The target was the DUF7662 domain-containing protein from Paenibacillus.

Target sequence: MNDYKPLGRYLFGQSKQTVTLTFEEVERILGFKLPPSATMQPHWWSNTILDSSSQSIAWLKAFWRVSRVELGQRKRVTFVRSEIA

Starting antibody Fv, numbered sequentially along each chain: VH: EVQLLESGGGLVQPGGSLRLSCAASGFTFSSYFMSWVRQAPGKGLEWVSSISPSSSLIYYADSVKGRFTISRDNSKNTLYLQMNSLRAEDTAVYYCARGRGLDDYSPNVLGVWGQGTTVTVSS VL: QAVLTQPASLSASPGASASLTCTLRSGFNVRYDAIYWYQQKPGSPPQYLLRYNSDSDKQQGSGVPSRFSGSKDASANAGILLISGLQSEDEADYYCMIFDADSYVFGGGTKLTVL

In silico complex, binder last:
Amino acid sequence: MNDYKPLGRYLFGQSKQTVTLTFEEVERILGFKLPPSATMQPHWWSNTILDSSSQSIAWLKAFWRVSRVELGQRKRVTFVRSEIA
Amino acid sequence: EVQLLESGGGLVQPGGSLRLSCAASGFTFSSYFMSWVRQAPGKGLEWVSSISPSSSLIYYADSVKGRFTISRDNSKNTLYLQMNSLRAEDTAVYYCARGRGLDDYSPNVLGVWGQGTTVTVSS
Amino acid sequence: QAVLTQPASLSASPGASASLTCTLRSGFNVRYDAIYWYQQKPGSPPQYLLRYNSDSDKQQGSGVPSRFSGSKDASANAGILLISGLQSEDEADYYCMIFDADSYVFGGGTKLTVL
């Protein structure tokens, strides 16, 4: 089972308001390859928690949200800090 | 001056309950994550629980889930920890700590700590 | 296996330097985790010292002398707290910490003795 916690730990330690990572950089942080759906479907990066295995738990519980996904040549995801309620 | 002052510790039998309080002053309490961290006699630090400014996000260590409840009253600048079904291994000094604020770029740093309150669970 | 491992004790002379290690368990990569350091003197609560993620992303705690600094040893998978110019008041317990998802994870602590 893929463990996305390393991405959450990485984001938690960042002091910036915005972090942009290529998919290759995300894979280096995770220690495994992103699934095809992550590289092919922007909605894989949605800020929705559907169940306890949702990948979004990693960044949402670190107080970050995905703000942008670029699938083309750039292959990047941009995170911004979440507003705390 | 930023201050955190814990109270409510004491001696209790296994299976008993205690409610800890942490009185906050010198800062906008309602803008900060707050945490409980404990330290058993002669041992290291163990995080217990955290709560967001509005109480919308609440986290527990596995060792206390279902037995402990963190809460806060922002109108009284007070953090609480309700401890039920206490066990001998819950014996510790319990610290209140201030975490990330709404305008703070540093993620969840436990930057300000109270003096602690001692909980002893013994027959 | 503990997530963070620290040696139980370390001794150093006044004026010398001490290098305190915080080793991450297999499955963690120190290059991608910010390492937080705390000092605790007997009878007192812990105090935040510093956070180190990289040379361009680090933070010194309020009032913490510049002789305290952080770094990482990627080959050892370890965070490092360096204390230079050791003073007698530096004798304390030192804890490292990381954030792991929704929890704070502390090392077991190192007791530093200044002889």

All structures and effects on binding were computed predictions, not measurements.

In round 1, light-chain R51N + A101Y left computed binding about the same. Framework residue R51 had hydrogen-bonded to the backbone of target G13, whereas asparagine made no stable contact. In CDR-L3, tyrosine kept the alanine's contact with target K5 and also reached I57 and K61. The added packing may have offset the lost bond, but neither substitution was tested alone. The starting design remained the current lead.

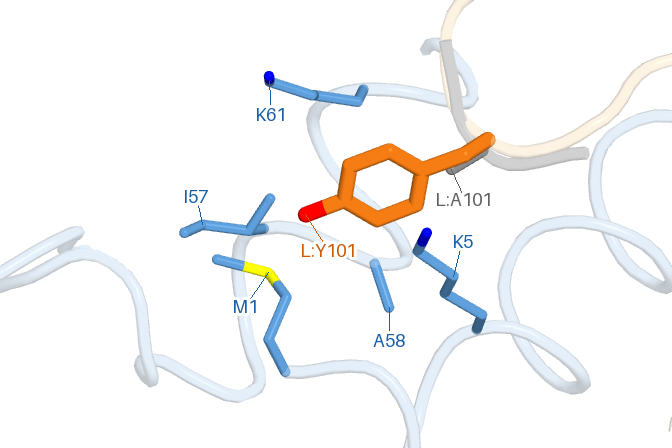
Light-chain A101Y near target K5, I57 and K61, with the old side chain in gray, the new one in orange and target residues in blue. These views use one predicted model apiece and draw its polar contacts as dashes; some don't hold up in repeat predictions, and the text doesn't count them.

Round 2 tested heavy-chain Y59L, which was predicted to be harmless. The CDR-H2 tyrosine had rested against target K61, while the shorter leucine only grazed K61 and F63. The ring therefore seemed to contribute little in this background. With no advantage, the substitution was not kept.

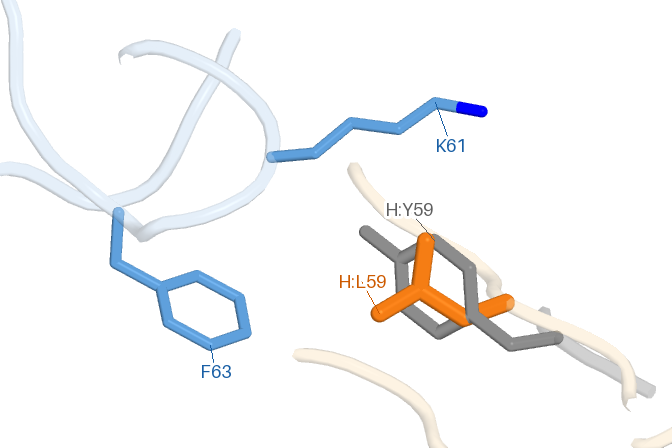
Heavy-chain Y59L beside target K61 and F63.

With light-chain Y32G + F99W in round 3, computed binding went down. In the current lead, Y32 of CDR-L1 lay against target Y10, R28 and I29, and F99 of CDR-L3 against target F12 and A62. The variant could not be placed reliably on the target, so its contacts were unknown. Losing one ring or enlarging the other could have been responsible, and both substitutions were dropped.

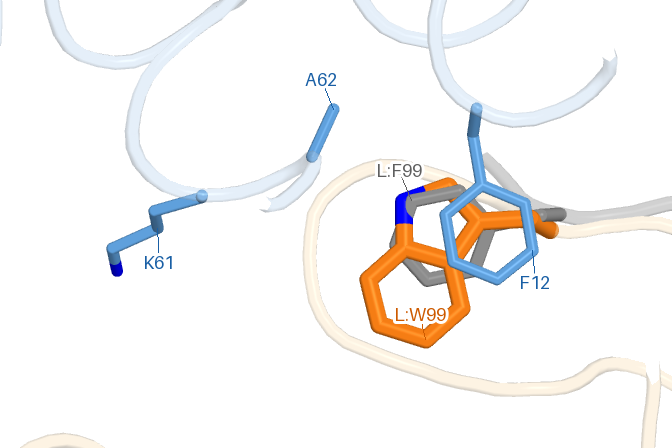
Light-chain F99W with target F12, K61 and A62.

Heavy-chain S54G + light-chain Y36G, in round 4, was predicted to be harmful. S54 in CDR-H2 had hydrogen-bonded to the backbone of target A85, and Y36 in CDR-L1 had only brushed target F12 and G13. The glycines may have loosened their loops, but the modelled complex was too uncertain to show a cause. The pair was discarded.

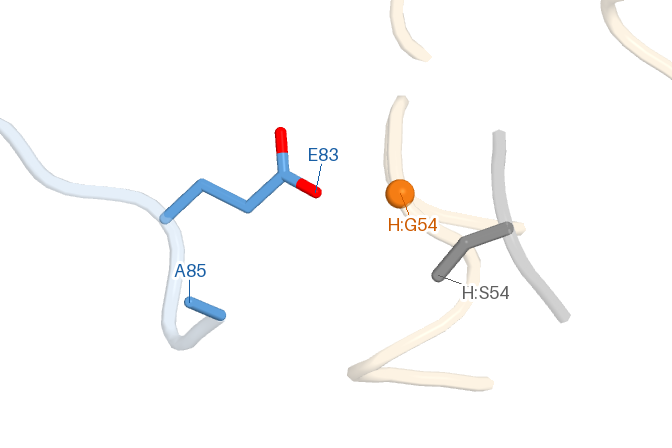
Heavy-chain S54G near target E83 and A85.

Round 5 combined heavy-chain S54M + light-chain D102E, and computed binding hardly moved. Methionine replaced the serine's hydrogen bonds to target A85 with packing against that residue. In CDR-L3, glutamate preserved the salt bridge to target K61 and also lay against the lysine, consistent with a longer side chain of the same charge. The current lead was unchanged.

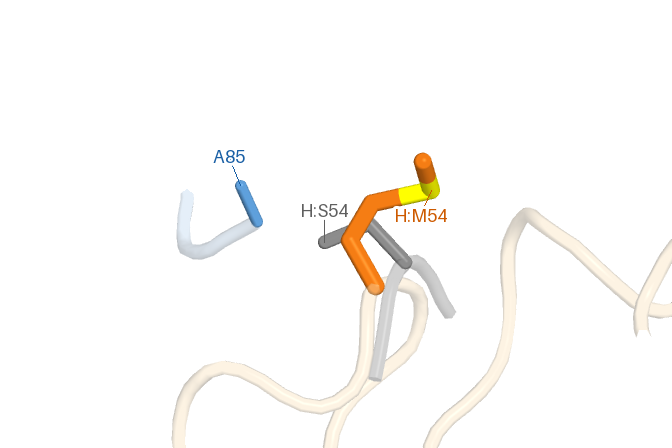
Heavy-chain S54M next to target A85.

In round 6, light-chain D33I sent computed binding up by a large margin. The CDR-L1 aspartate had both touched target R9 and formed a salt bridge with it, and isoleucine kept only the packing. Elsewhere, heavy-chain Y59 reached target F63, heavy-chain R100 hydrogen-bonded to the backbone of target F12, and heavy-chain V109 replaced N108 against F12. Arginine has a hydrocarbon stem, and light-chain D100 already paired with the charge of R9, so a nonpolar neighbour of suitable shape may have served better than another acid. This variant became the current lead.

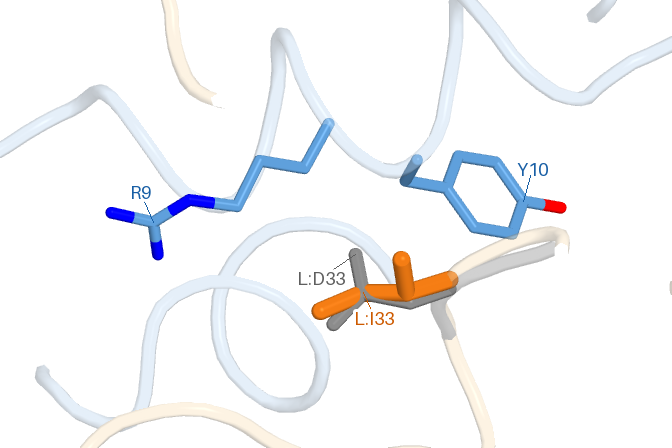
Light-chain D33I alongside target R9 and Y10.

Light-chain N53Y + A101I followed in round 7 and was predicted to be harmful. In CDR-L2, N53 had been marginally in touch with target G13 and Q14, while tyrosine settled against target Y10. Isoleucine at 101 added target G8 and K61 to the existing K5 contact. These gains did not explain the decline, and the pair was not retained.

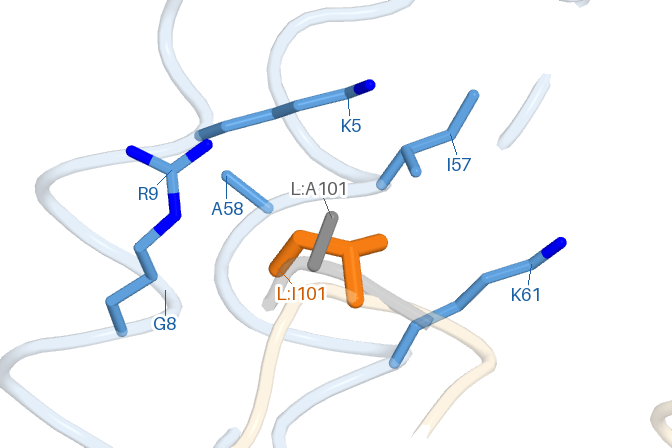
Light-chain A101I among target K5, G8, R9 and K61.

Round 8 introduced heavy-chain S54N + D104G, with no appreciable change in computed binding. Asparagine stayed against target A85 but lost the serine's hydrogen bonds. In CDR-H3, D104 had lacked a persistent contact, whereas the glycine backbone hydrogen-bonded to target Q17. The effects may have been small or may have cancelled, and the current lead stood.

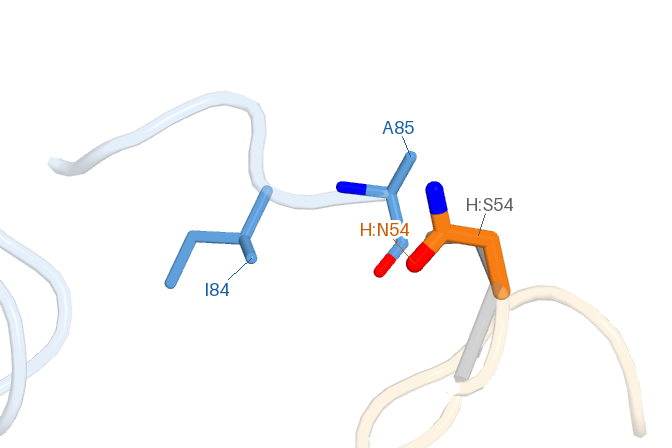
Heavy-chain S54N with target I84 and A85.

After light-chain I33L + F99Y in round 9, computed binding went down. Leucine contacted target R9 as isoleucine had. Tyrosine kept the phenylalanine's contacts with target F12 and A62 and added hydrogen bonds to the backbone of K61 and A62. Meanwhile, heavy-chain R100 exchanged its bond to target F12 for packing against F63. This round could not assign the loss to either substitution, and neither was kept.

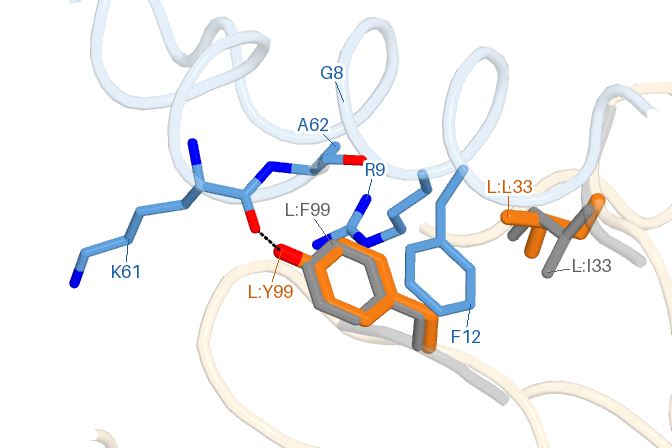
Light-chain I33L + F99Y near target R9, F12, K61 and A62.

In round 10, heavy-chain V109M + light-chain F99T was predicted to be very harmful. Methionine in CDR-H3 touched target F12, as valine had. Threonine also reached F12 but lost the phenylalanine's contact with target A62, and light-chain A34 parted from target G13. A small polar residue probably covered this nonpolar patch poorly, although the bulkier methionine could also have contributed. The variant was rejected.

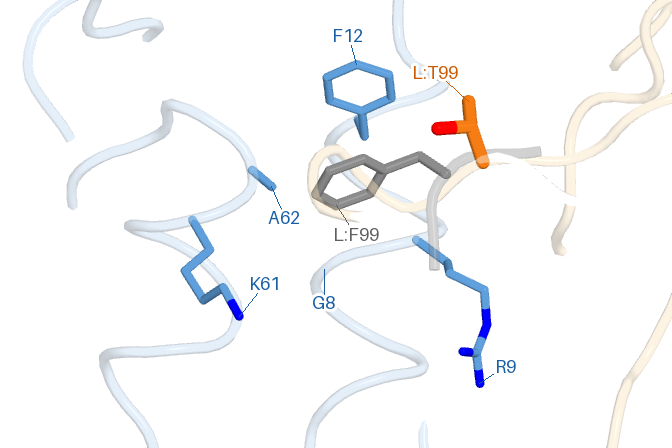
Light-chain F99T with target F12, A62 and their neighbours.

Round 11 examined light-chain I33L alone, and computed binding went down. Both isomers lay against target R9, so the contacts did not account for the difference. The result suggested that the beta-branched shape of isoleucine mattered beyond its hydrophobicity. It also meant that I33L could have explained round 9, leaving the effect of F99Y unresolved. Isoleucine was retained.

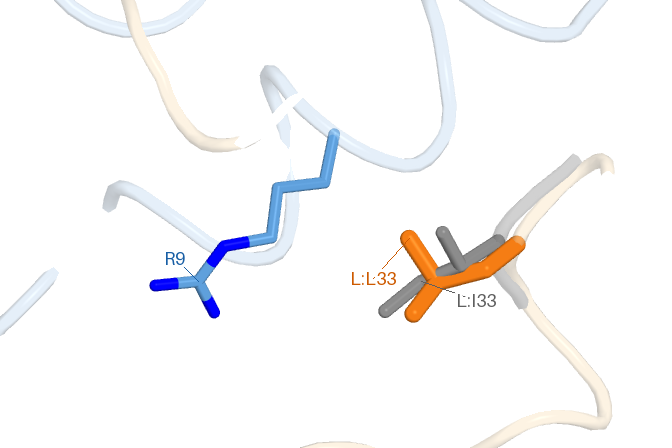
Light-chain I33L beside target R9.

Heavy-chain D104N, the substitution in round 12, was predicted to be harmless. Neither residue held a lasting contact with the target, which probably explained why removing the charge made so little difference. It was not carried forward.

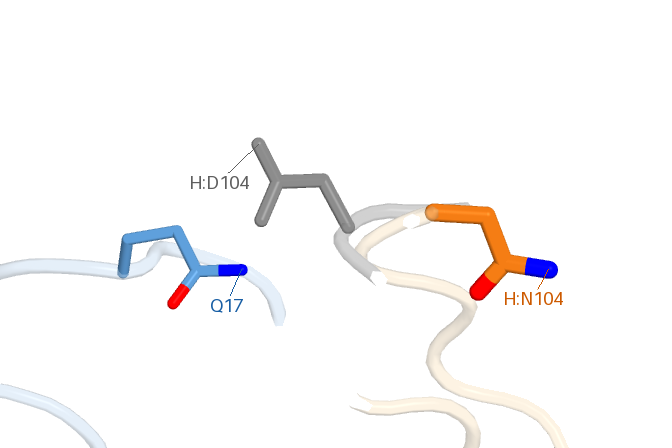
Heavy-chain D104N near target Q17.

Round 13 brought heavy-chain R100F + G101S, and computed binding went up. In CDR-H3, R100 had hydrogen-bonded to the backbone of target F12 but also pressed against target R81, placing positive charges close together. Phenylalanine instead nestled against target F12 and F63. Position 101 had no consistent contact before or after. Heavy-chain S52 and S56 also engaged target E83, and heavy-chain L102 reached target S82. Exchanging charge repulsion for aromatic packing was a plausible cause, though an effect of serine on loop shape could not be excluded. Both substitutions joined light-chain D33I in the current lead.

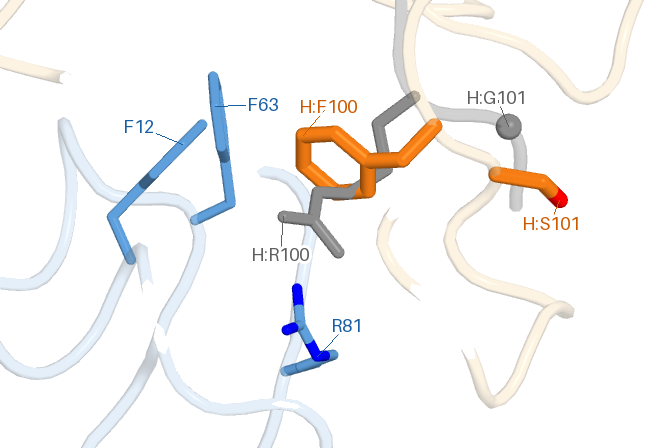
Heavy-chain R100F + G101S with target F12, F63 and R81.

With heavy-chain F33R in round 14, computed binding stayed about level. Arginine in CDR-H1 leaned on target F63 as phenylalanine had, suggesting that an aromatic ring was not required here. Additional packing appeared between heavy-chain L102 and target R81, and between light-chain D102 and target K61, without a net benefit. The substitution was set aside.

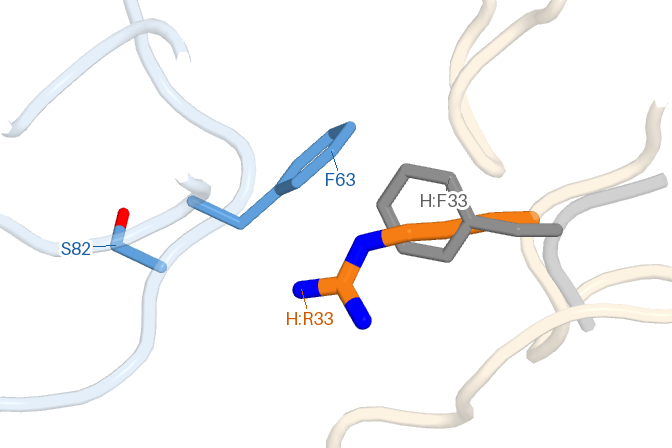
Heavy-chain F33R next to target F63 and S82.

In round 15, heavy-chain F33L + light-chain Y104W was predicted to be helpful. Leucine preserved the contact with target F63. In CDR-L3, Y104 had touched only target F12, whereas the larger tryptophan spanned F12 and F63. The salt bridge from light-chain D102 to target K61 was lost. Fuller coverage of the target's aromatic patch may have outweighed that loss, but the contributions of leucine and tryptophan were not separated. The pair was adopted into the current lead.

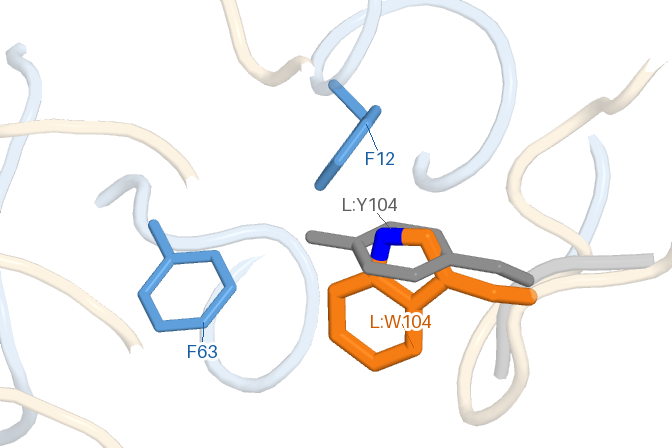
Light-chain Y104W alongside target F12 and F63.

Round 16 paired heavy-chain L33Y + light-chain Y32I, and computed binding went down. The new tyrosine still met target F63. Isoleucine at light-chain 32 kept target Y10 and I29 but exchanged R28 for P6. It may have covered that surface less well than a flat ring, or tyrosine may have fitted poorly at heavy-chain 33. Neither substitution was kept.

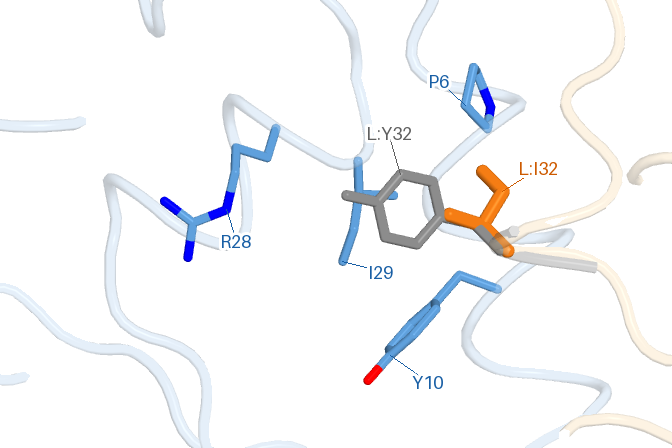
Light-chain Y32I among target P6, Y10, R28 and I29.

Heavy-chain L33Y + light-chain F28W, in round 17, was predicted to be harmful. Tyrosine again contacted target F63, and tryptophan in CDR-L1 lay against target R9 as phenylalanine had, so the contacts offered no explanation. L33Y was common to this decline and the previous one, which made it suspect, but it was never tested alone. The current lead was retained.

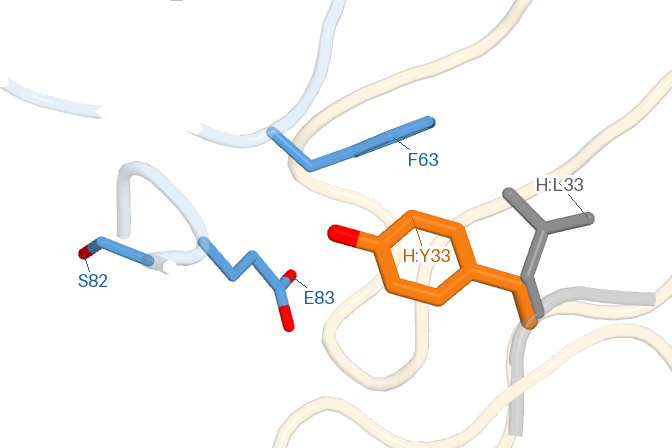
Heavy-chain L33Y near target F63, S82 and E83.

The best design overall was that of round 15, carrying heavy-chain F33L + R100F + G101S and light-chain D33I + Y104W. Its computed binding was far above that of the starting design, and its interface was predicted with confidence.

Final sequence: VH: EVQLLESGGGLVQPGGSLRLSCAASGFTFSSYLMSWVRQAPGKGLEWVSSISPSSSLIYYADSVKGRFTISRDNSKNTLYLQMNSLRAEDTAVYYCARGFSLDDYSPNVLGVWGQGTTVTVSS VL: QAVLTQPASLSASPGASASLTCTLRSGFNVRYIAIYWYQQKPGSPPQYLLRYNSDSDKQQGSGVPSRFSGSKDASANAGILLISGLQSEDEADYYCMIFDADSWVFGGGTKLTVL

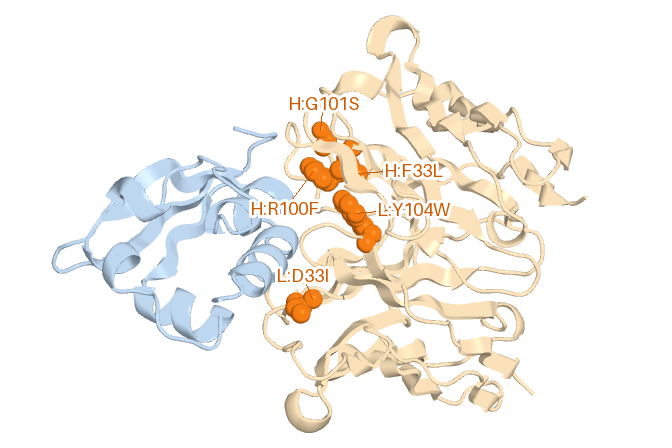
The whole final complex, with the target in pale blue, the binder in pale orange and side chains that differ from the start as orange spheres.

Taken together, the predictions favored nonpolar coverage of target F12, A62 and F63, supplied by aromatic residues at heavy-chain 100 and light-chain 99 and 104, with leucine at heavy-chain 33. At target R9 they favored isoleucine at light-chain 33, the only gain traced to a single substitution, alongside packing from light-chain F28 and a salt bridge from light-chain D100. Light-chain Y32 covered target Y10, R28 and I29. Polar contacts completed the modelled interface, including those from heavy-chain S52, S54 and S56 to target E83, although heavy-chain 54 and 104 tolerated some variation.

The predictions disfavored aspartate or leucine at light-chain 33. Less certainly, because the evidence came from paired substitutions, they argued against a positive charge at heavy-chain 100 near target R81, a small polar residue at light-chain 99, loss of the ring at light-chain 32 and tyrosine at heavy-chain 33. Extra contacts did not reliably raise computed binding, which appeared to depend more on well-shaped nonpolar side chains around target R9, F12 and F63.